Scientist: The target is a Micrococcales protein of the polyketide cyclase/dehydrase and lipid transport family, possibly a single domain: MADRTESSIEIAAKPGEVLDVIADFESYPDWAAEVKQVTVLSEEGDGWADQVRFTLDAGVIKDTYVLDYEWDIRKNGTGVLSWQLIEGTVLKAMNGSYTLTAAAKELTTVTYRLAVDVKVPMLGMLKRKAEKVIIDTALKELKKRVEG

The starting minibinder has 65 residues: GGAAAANPILIAFFLKVVPKANEFLKRLLEESGGSEDDFKEVMRRYDEYVDELLEDFVKEFEARQ

Folding the sequences together gives this model.
Amino acid sequence: MADRTESSIEIAAKPGEVLDVIADFESYPDWAAEVKQVTVLSEEGDGWADQVRFTLDAGVIKDTYVLDYEWDIRKNGTGVLSWQLIEGTVLKAMNGSYTLTAAAKELTTVTYRLAVDVKVPMLGMLKRKAEKVIIDTALKELKKRVEG
Amino acid sequence: GGAAAANPILIAFFLKVVPKANEFLKRLLEESGGSEDDFKEVMRRYDEYVDELLEDFVKEFEARQ
């Protein structure tokens, strides 16, 4: 049902160009704040990443988690990629997706949908508001990276 | 990006915000009279406080970029 928080952004690029940035996991420390290392642990037979490990170092907060990715992408770069948490120390659960659609020839709409739980109890209202901040920040960083 | 799941970085931000929000809610509930109107007021004040915490964190985060 509609349990995930979502937001969208338009990025001035072709879907495939946006997708290339998203899928370039090992470059994330160059542009995604607080990400210190990303390692692709496994790939599907088509070369798309399957399990990816992220290492966070935000001063006193350090965490490592593993996401399992699924790619349902057309040749032009449109479609859906999704992920879920399979291992983490701070996170209890994470389910996310990007939907990429062509808004125009060189304009892509990226819709980010996210549901996250941490191992500390919190009210749903706080969770939803925090998810919105996460989503909006991530979309802004992606747009900045793609558009340069 | 989304797959940056720089979201764990932002969720580590949760670790700073969530304890403050939970403590504030606990105090509001301890002060509450327990009526339905009291609970509505608790949630209204909680919502305002959460908005302030998140706005402050985003501002602080953007200042570090």
């Amino acid at each position: 049902m509609a349990d995930r928080t979502e937001s969208s952004i338009e990025i001035a690029a072709k879907p495939g160009e946006v997708l290339d940035v998203i899928a370039d996991f090992e470059s994330y420390p160059d542009w995604a704040a607080e990400v210190k290392q990303v390692t692709v642990l496994s790939e599907e037979g088509d070369g798309w990443a399957d399990q990816v490990r992220f290492t966070l170092d935000a001063g006193v907060i350090k965490d490592t988690y593993v996401l399992d990715y699924e790619w349902d992408i057309r040749k032009n770069g449109t479609g859906v990629l999704s992920w879920q948490l399979i291992e983490g120390t701070v996170l209890k659960a994470m389910n996310g997706s990007y939907t990429l659609t062509a808004a125009a020839k060189e304009l892509t709409t990226v819709t980010y949908r996210l549901a996250v739980d941490v191992k500390v109890p919190m009210l749903g209202m706080l969770k939803r508001k925090a998810e919105k901040v996460i989503i909006d920040t991530a979309l802004k960083e992606l747009k900045k990276r793609v558009e340069g | 990006g989304g797959a940056a799941a720089a979201n764990p970085i932002l969720i580590a931000f949760f670790l700073k915000v969530v304890p403050k929000a939970n403590e504030f809610l606990k105090r509001l509930l301890e002060e509450s009279g327990g009526s339905e109107d009291d609970f509505k007021e608790v949630m209204r004040r909680y919502d305002e406080y959460v908005d302030e915490l998140l706005e402050d964190f985003v501002k602080e985060f953007e200042a570090r970029q």

Where do they meet?

Colleague: Binder helix 1 lies against a largely hydrophobic site that includes target L56, Y65, Y112 and I134. Helix 2 runs along target M125 to T137, forming salt bridges with target K129. All structures and binding effects here are computed, not measured.

Scientist: Take binder swaps A4→F + N7→Y, in helix 1. A4 touches target Y28 and Y65, and N7 hydrogen-bonds to target Y112. What happens?

Colleague: The modelled interaction is about unchanged. F4 adds contacts including target W31 and F54, while Y7 trades the Y112 bond for bonds to target D63 and the V90 backbone. Gains and losses may cancel. The starting design remains the current lead.

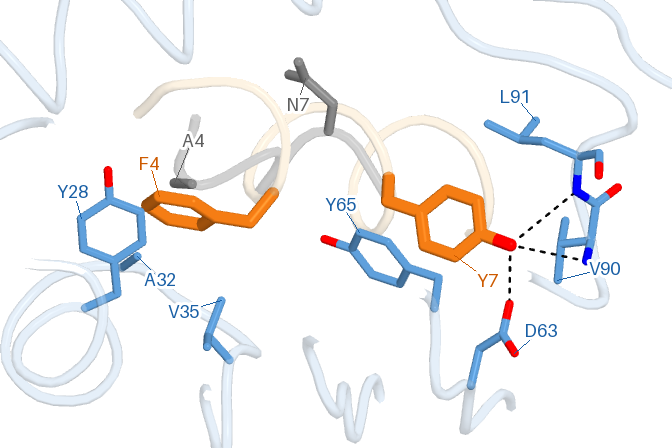
A4→F + N7→Y, with old side chains gray, new ones orange, and target residues including Y28, D63 and Y65 blue. Here and below, any dashes link polar atoms that lie close in one sampled model; a bond that most other predictions lack is treated as absent in the text.

Scientist: What about V18→M + N22→T? In helix 1, V18 meets target V120, M122 and L126, and N22 hydrogen-bonds to the target's P121 backbone.

Colleague: The pair is predicted to destabilize the complex greatly. No reliable placement emerges, so crowding and a lost hydrogen bond are only guesses.

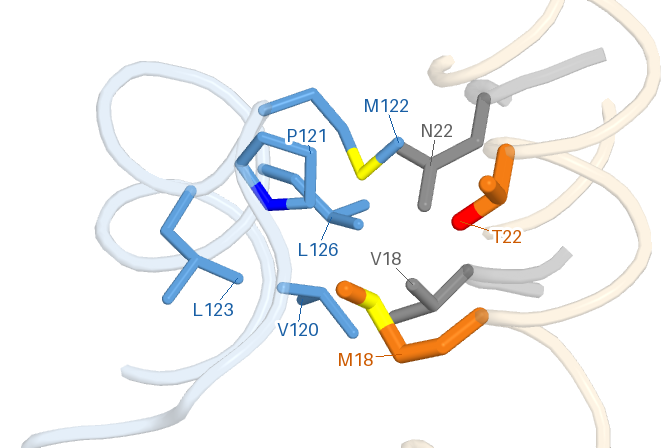
V18→M + N22→T beside target V120, P121 and M122.

Scientist: And N7→M + Y46→F? N7 bonds to target Y112, while Y46, in helix 2, rests against target L123 and M125.

Colleague: The modelled interaction gets weaker. Both swaps remove hydrogen-bonding groups, but the geometry is too uncertain to explain the loss.

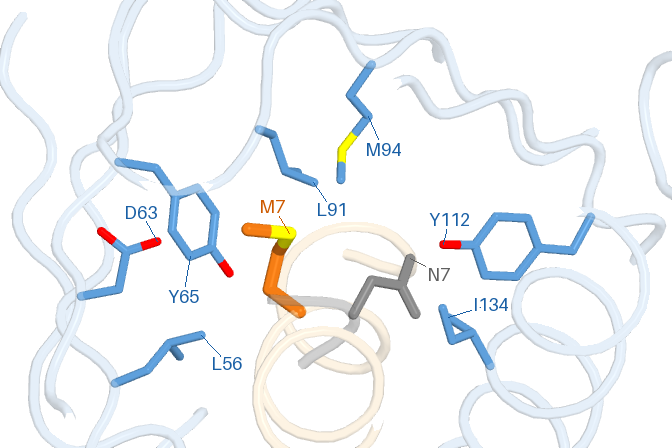
N7→M near target Y65, M94 and Y112.

Scientist: In helix 1, I9 contacts target V35 and L56, and A21 grazes target L126. How does I9→M + A21→Q fare?

Colleague: It is predicted to destabilize the complex. The binder's position is unclear, leaving no dependable contacts to interpret.

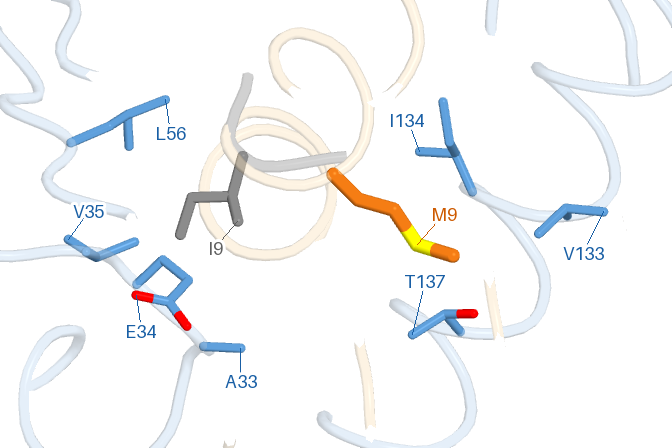
I9→M near target V35 and L56.

Scientist: What about G1→S alone? That terminal glycine brushes target W31, Y98, A138 and E141.

Colleague: Predicted stability stays about level. S1 finds no consistent partner, which may be why it matters little.

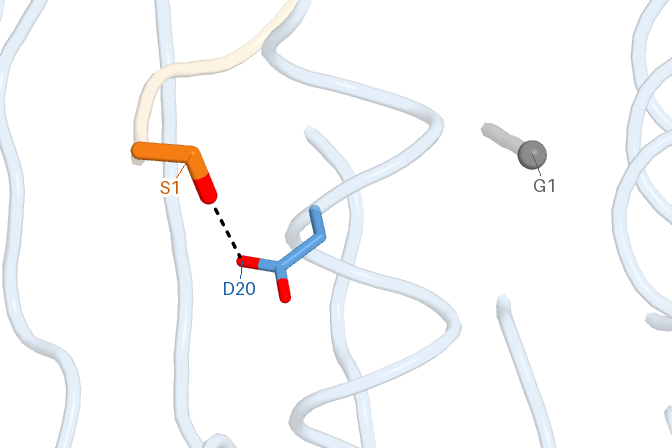
G1→S near target D20, with the old binder overlaid on the new pose.

Scientist: And I11→M + D47→E? I11, in helix 1, touches target V116 and I134. D47, in helix 2, touches target M125 and pairs with K129.

Colleague: The modelled interaction holds about steady. M11 instead meets target I61, D63 and V90, and E47 keeps the salt bridge. Preserving hydrophobicity and charge probably makes this tolerable.

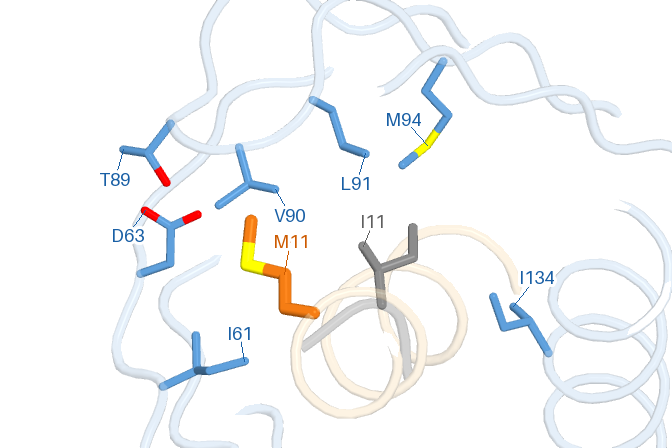
I11→M among target I61, D63 and V90.

Scientist: Suppose G1→S + N7→E, changing the loosely held terminus and the partner of target Y112.

Colleague: That is predicted to stabilize the complex greatly, and becomes the current lead. S1 contacts target W31, while E7 hydrogen-bonds to target W83 and lies against M94 and L114. Since G1→S alone changes little, E7 is the likely driver, perhaps through its longer reach to a hydrogen-bond donor, though the swaps could cooperate.

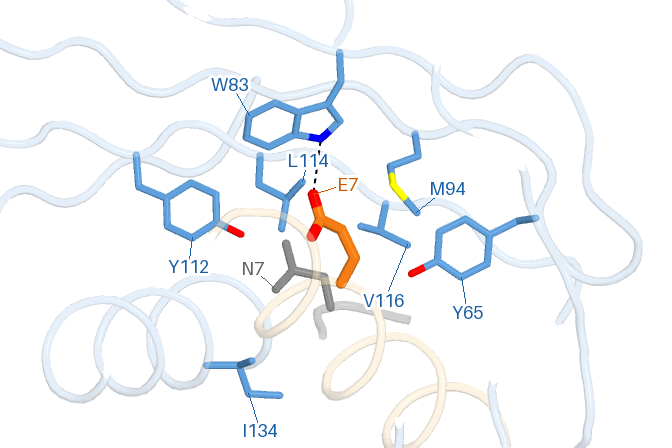
N7→E among target W83, M94, Y112 and L114.

Scientist: From that lead, what does D47→T + L54→F do? D47 pairs with target K129, and L54, also in helix 2, nestles against target K129, A130, V133 and I134.

Colleague: The modelled interaction gets much weaker, with no trustworthy arrangement. Threonine cannot form the salt bridge and phenylalanine may be too bulky, but neither effect is isolated.

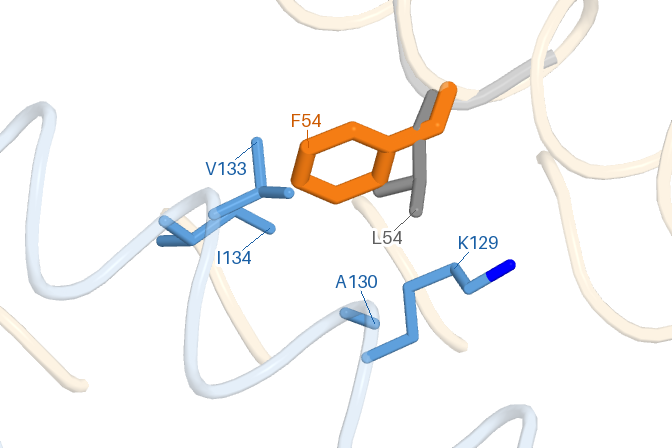
L54→F overlaid on the earlier design's pose, beside target K129, A130, V133 and I134.

Scientist: How about K16→I + A21→S in helix 1? K16 touches target A58, and A21 skims target L126.

Colleague: These swaps are predicted to destabilize the complex sharply. I16 has no steady partner, S21 still skims L126, and the binder shifts, separating its E7 from target W83. The damage may therefore spread beyond the swapped positions.

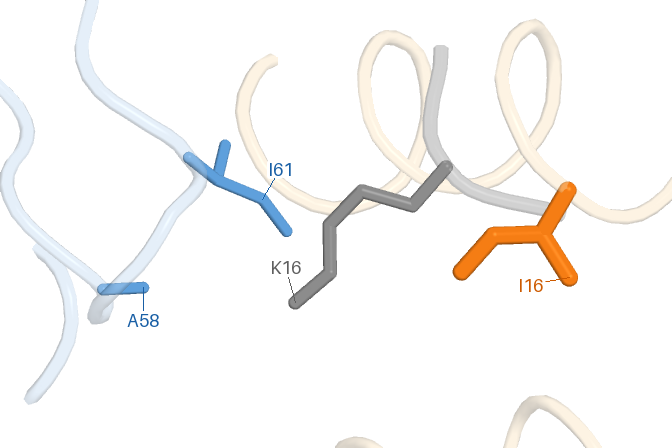
K16→I near target A58 and I61.

Scientist: And A6→S + I11→M? In helix 1, A6 now touches target Y112, and I11 sits among target L56, Y65, L91 and M94.

Colleague: The modelled interaction becomes far weaker. S6 gains a hydrogen bond to Y112, but M11 loses target Y65 and M94 while reaching V90. Burying a hydroxyl may be costly, or methionine, tolerated earlier, may fit this lead's packing less well.

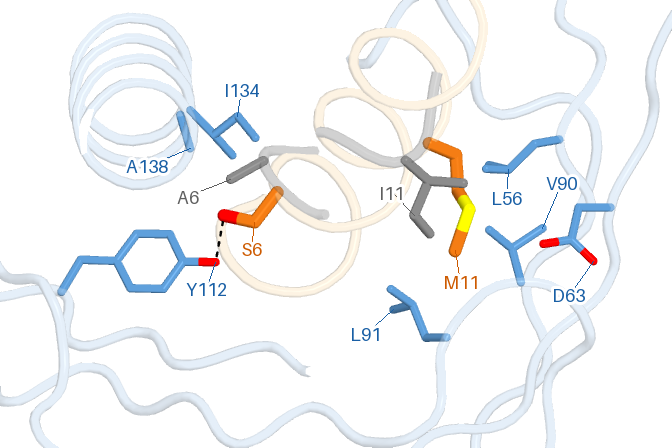
A6→S + I11→M near target L56, L91 and Y112.

Scientist: What of G2→S + F57→M? G2, in the opening loop, grazes target W31. F57, in helix 2, has no regular target contact.

Colleague: Together they are predicted to stabilize the complex, and both join the current lead. S2 lightly meets target V21 and R145, and M57 settles against target V133. Flexible methionine may reach that hydrophobic surface more easily, though credit is shared. Binder E7 loses its bond to target W83, so that bond seems dispensable.

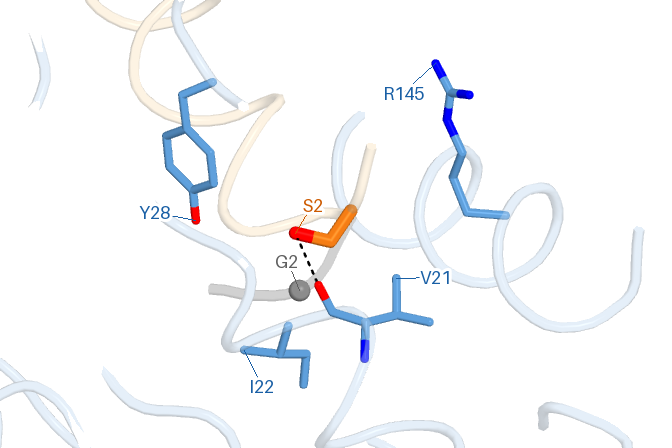
G2→S near target V21 and R145, with the old binder overlaid on the new pose.

Scientist: P19, in helix 1, leans on target I61. What does P19→V do?

Colleague: The modelled interaction gets stronger, making this the current lead. V19 covers target V60 as well as I61, and binder F14 gains target V118. Valine probably suits this hydrophobic patch, and it restores the backbone NH that proline lacks, which may steady the helix.

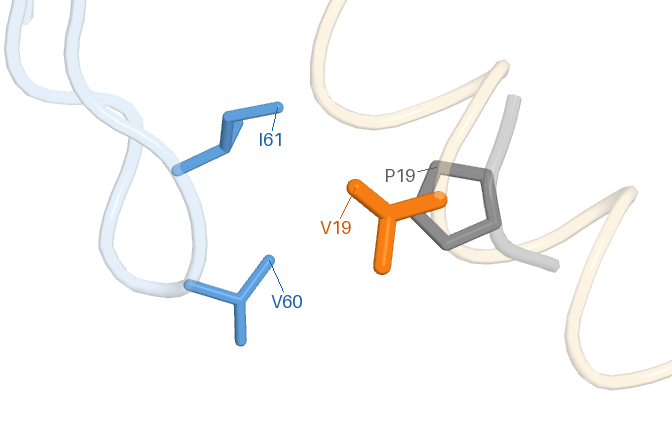
P19→V beside target V60 and I61.

Scientist: Then A4→R + K16→W? Here A4 touches target F25, and K16 touches target A58.

Colleague: This design is predicted to destabilize the complex. R4 moves to target W31 and W16 to target V60, while binder L15 and Q65 lose contacts. The larger side chains may displace useful packing.

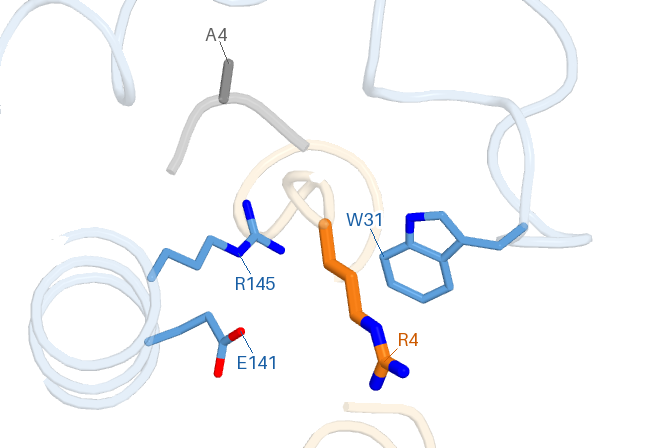
A4→R near target W31, E141 and R145, with the old binder overlaid on the new pose.

Scientist: And A3→W + V18→M? A3, early in helix 1, brushes target V21 and Y98. V18 now only skims target V118, V120 to M122, and L126.

Colleague: The modelled interaction weakens. Yet W3 packs widely, including against target I22, Y98 and L142, and M18 meets target V118, V120 and L126. The added contacts don't explain the result.

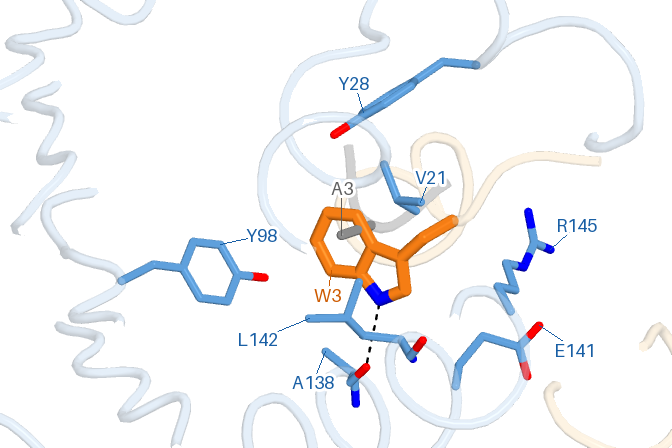
A3→W among target V21, Y98, L142 and R145.

Scientist: What about V18→I + Y46→F, with V18 skimming that same patch and Y46 against target L123 and M125?

Colleague: They are predicted to destabilize the complex severely. I18 contacts target V118 and M122, and F46 keeps tyrosine's partners, but binder F14 loses target V118 and binder D47 loses target M125. Isoleucine may crowd F14, or the missing hydroxyl may matter.

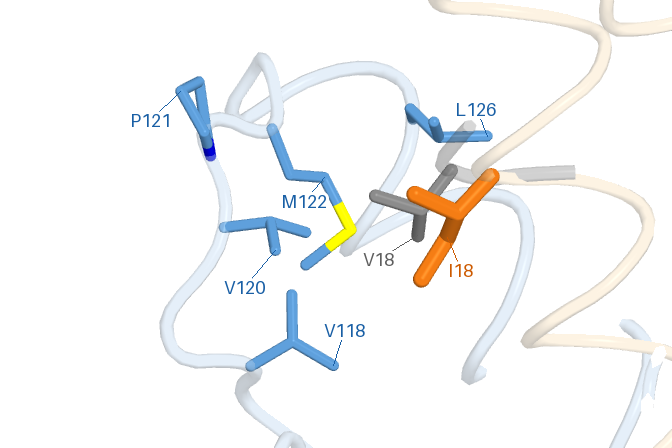
V18→I beside target V118 and M122.

Scientist: Consider A12→D + L54→M. A12, in helix 1, touches target L56, and L54 meets target K129, A130 and V133.

Colleague: The modelled interaction gets much weaker. M54 keeps those partners, whereas D12 meets target A58 and binder I11 loses target L56. A charge beside that leucine is a plausible cause, though methionine could contribute.

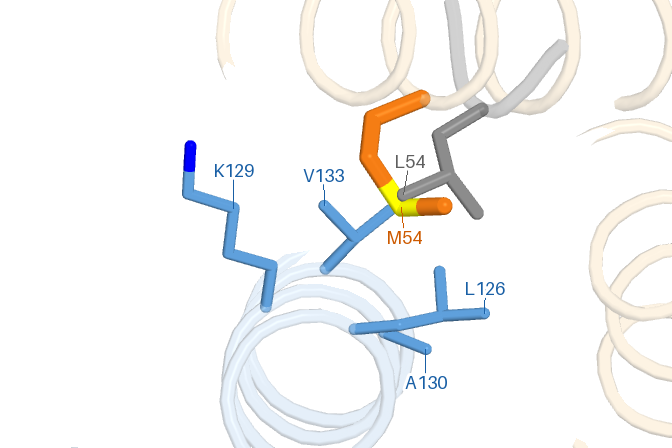
L54→M beside target K129, A130 and V133.

Scientist: M57 rests on target V133. What follows from M57→S?

Colleague: Predicted stability is about the same, and the current lead keeps methionine. S57 gives up the contact, suggesting that it matters little. The earlier gain may owe more to G2→S or to removing phenylalanine.

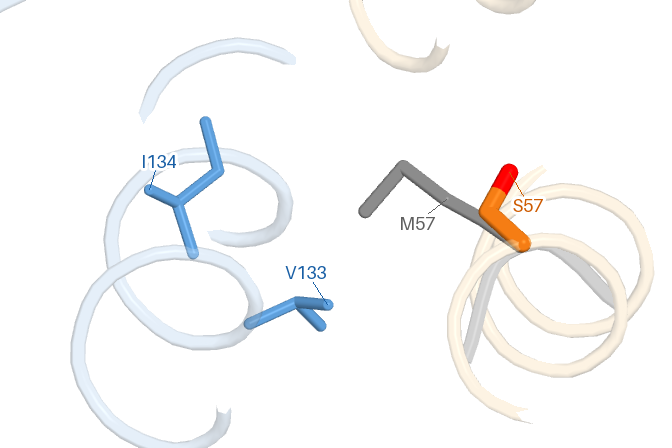
M57→S near target V133 and I134.

Scientist: And F13→L + F61→I? F13, in helix 1, lies against target E34, and F61, in helix 2, against target T137 and E141.

Colleague: The modelled interaction hardly changes, so neither is kept. L13 only grazes E34, while I61 retains its target partners. Aromatic rings appear optional here.

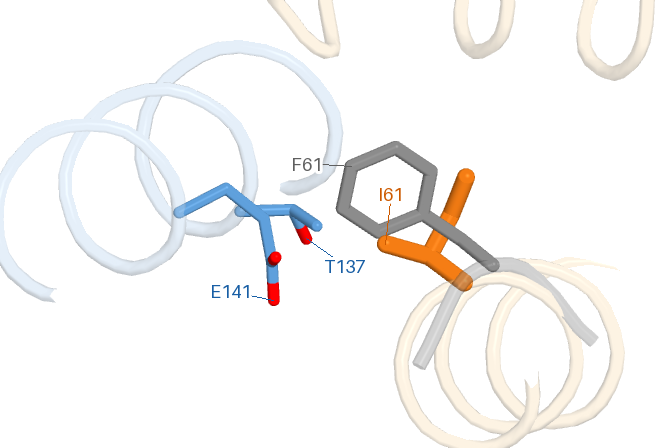
F61→I beside target T137 and E141.

Scientist: How does I9→F + V18→I do? I9 contacts target W31, A32 and V35, and V18 sits lightly around target V120.

Colleague: It is predicted to destabilize the complex greatly. F9 keeps target A32 and gains E34 but loses W31 and V35. I18 meets target V118, V120 and M122, and binder F14 again loses V118. Extra bulk at either position could be responsible.

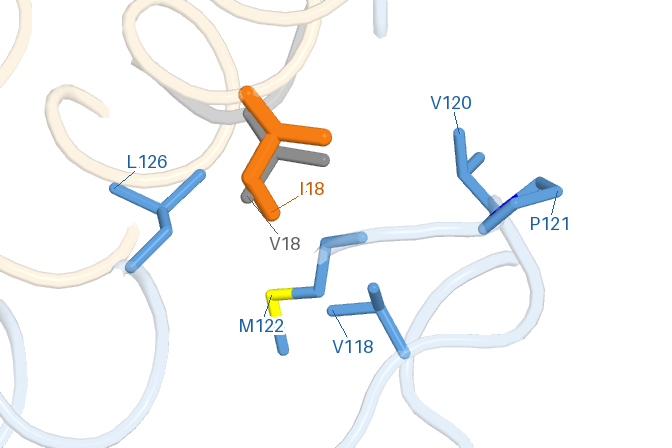
V18→I near target V118, V120 and M122.

Scientist: Which design comes out best overall?

Colleague: The one carrying G1→S + G2→S + N7→E + P19→V + F57→M. Its modelled interaction is much stronger than the starting design's, and its interface is confidently predicted: SSAAAAEPILIAFFLKVVVKANEFLKRLLEESGGSEDDFKEVMRRYDEYVDELLEDMVKEFEARQ

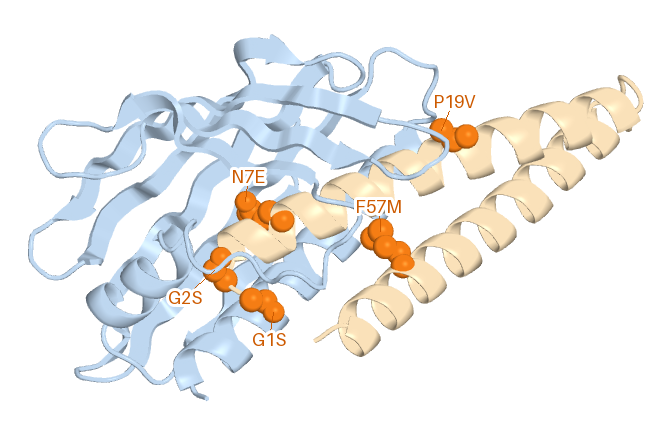
The final complex, with the target pale blue, the binder pale orange and changed side chains as orange spheres.

Scientist: So what does this target want from a binder?

Colleague: The predictions favor a hydrophobic face on helix 1, where binder P8, I9, L10, I11, F14 and L15 cover target residues including V35, L56, I61 and I134. The best-supported improvements are glutamate at binder position 7, which ends up hydrogen-bonded to target Y112, and valine at 19, against target V60 and I61. Binder N22 adds a bond to the target's P121 backbone.

On helix 2, they favor keeping Y46, V50 and L54 against target L123 to V133, with acidic side chains at binder 47 and 51 facing target K129. Binder E62 and R64 pair with target K140 and E34, respectively. Binder positions 13, 57 and 61 tolerate smaller residues.

The predictions argue against enlarging binder V18, replacing I9, K16, Y46 or L54, and making A6, A12 or A21 polar, although all those warnings come from paired swaps. Added contact alone does not reliably strengthen the modelled interaction, especially when neighbors lose their packing.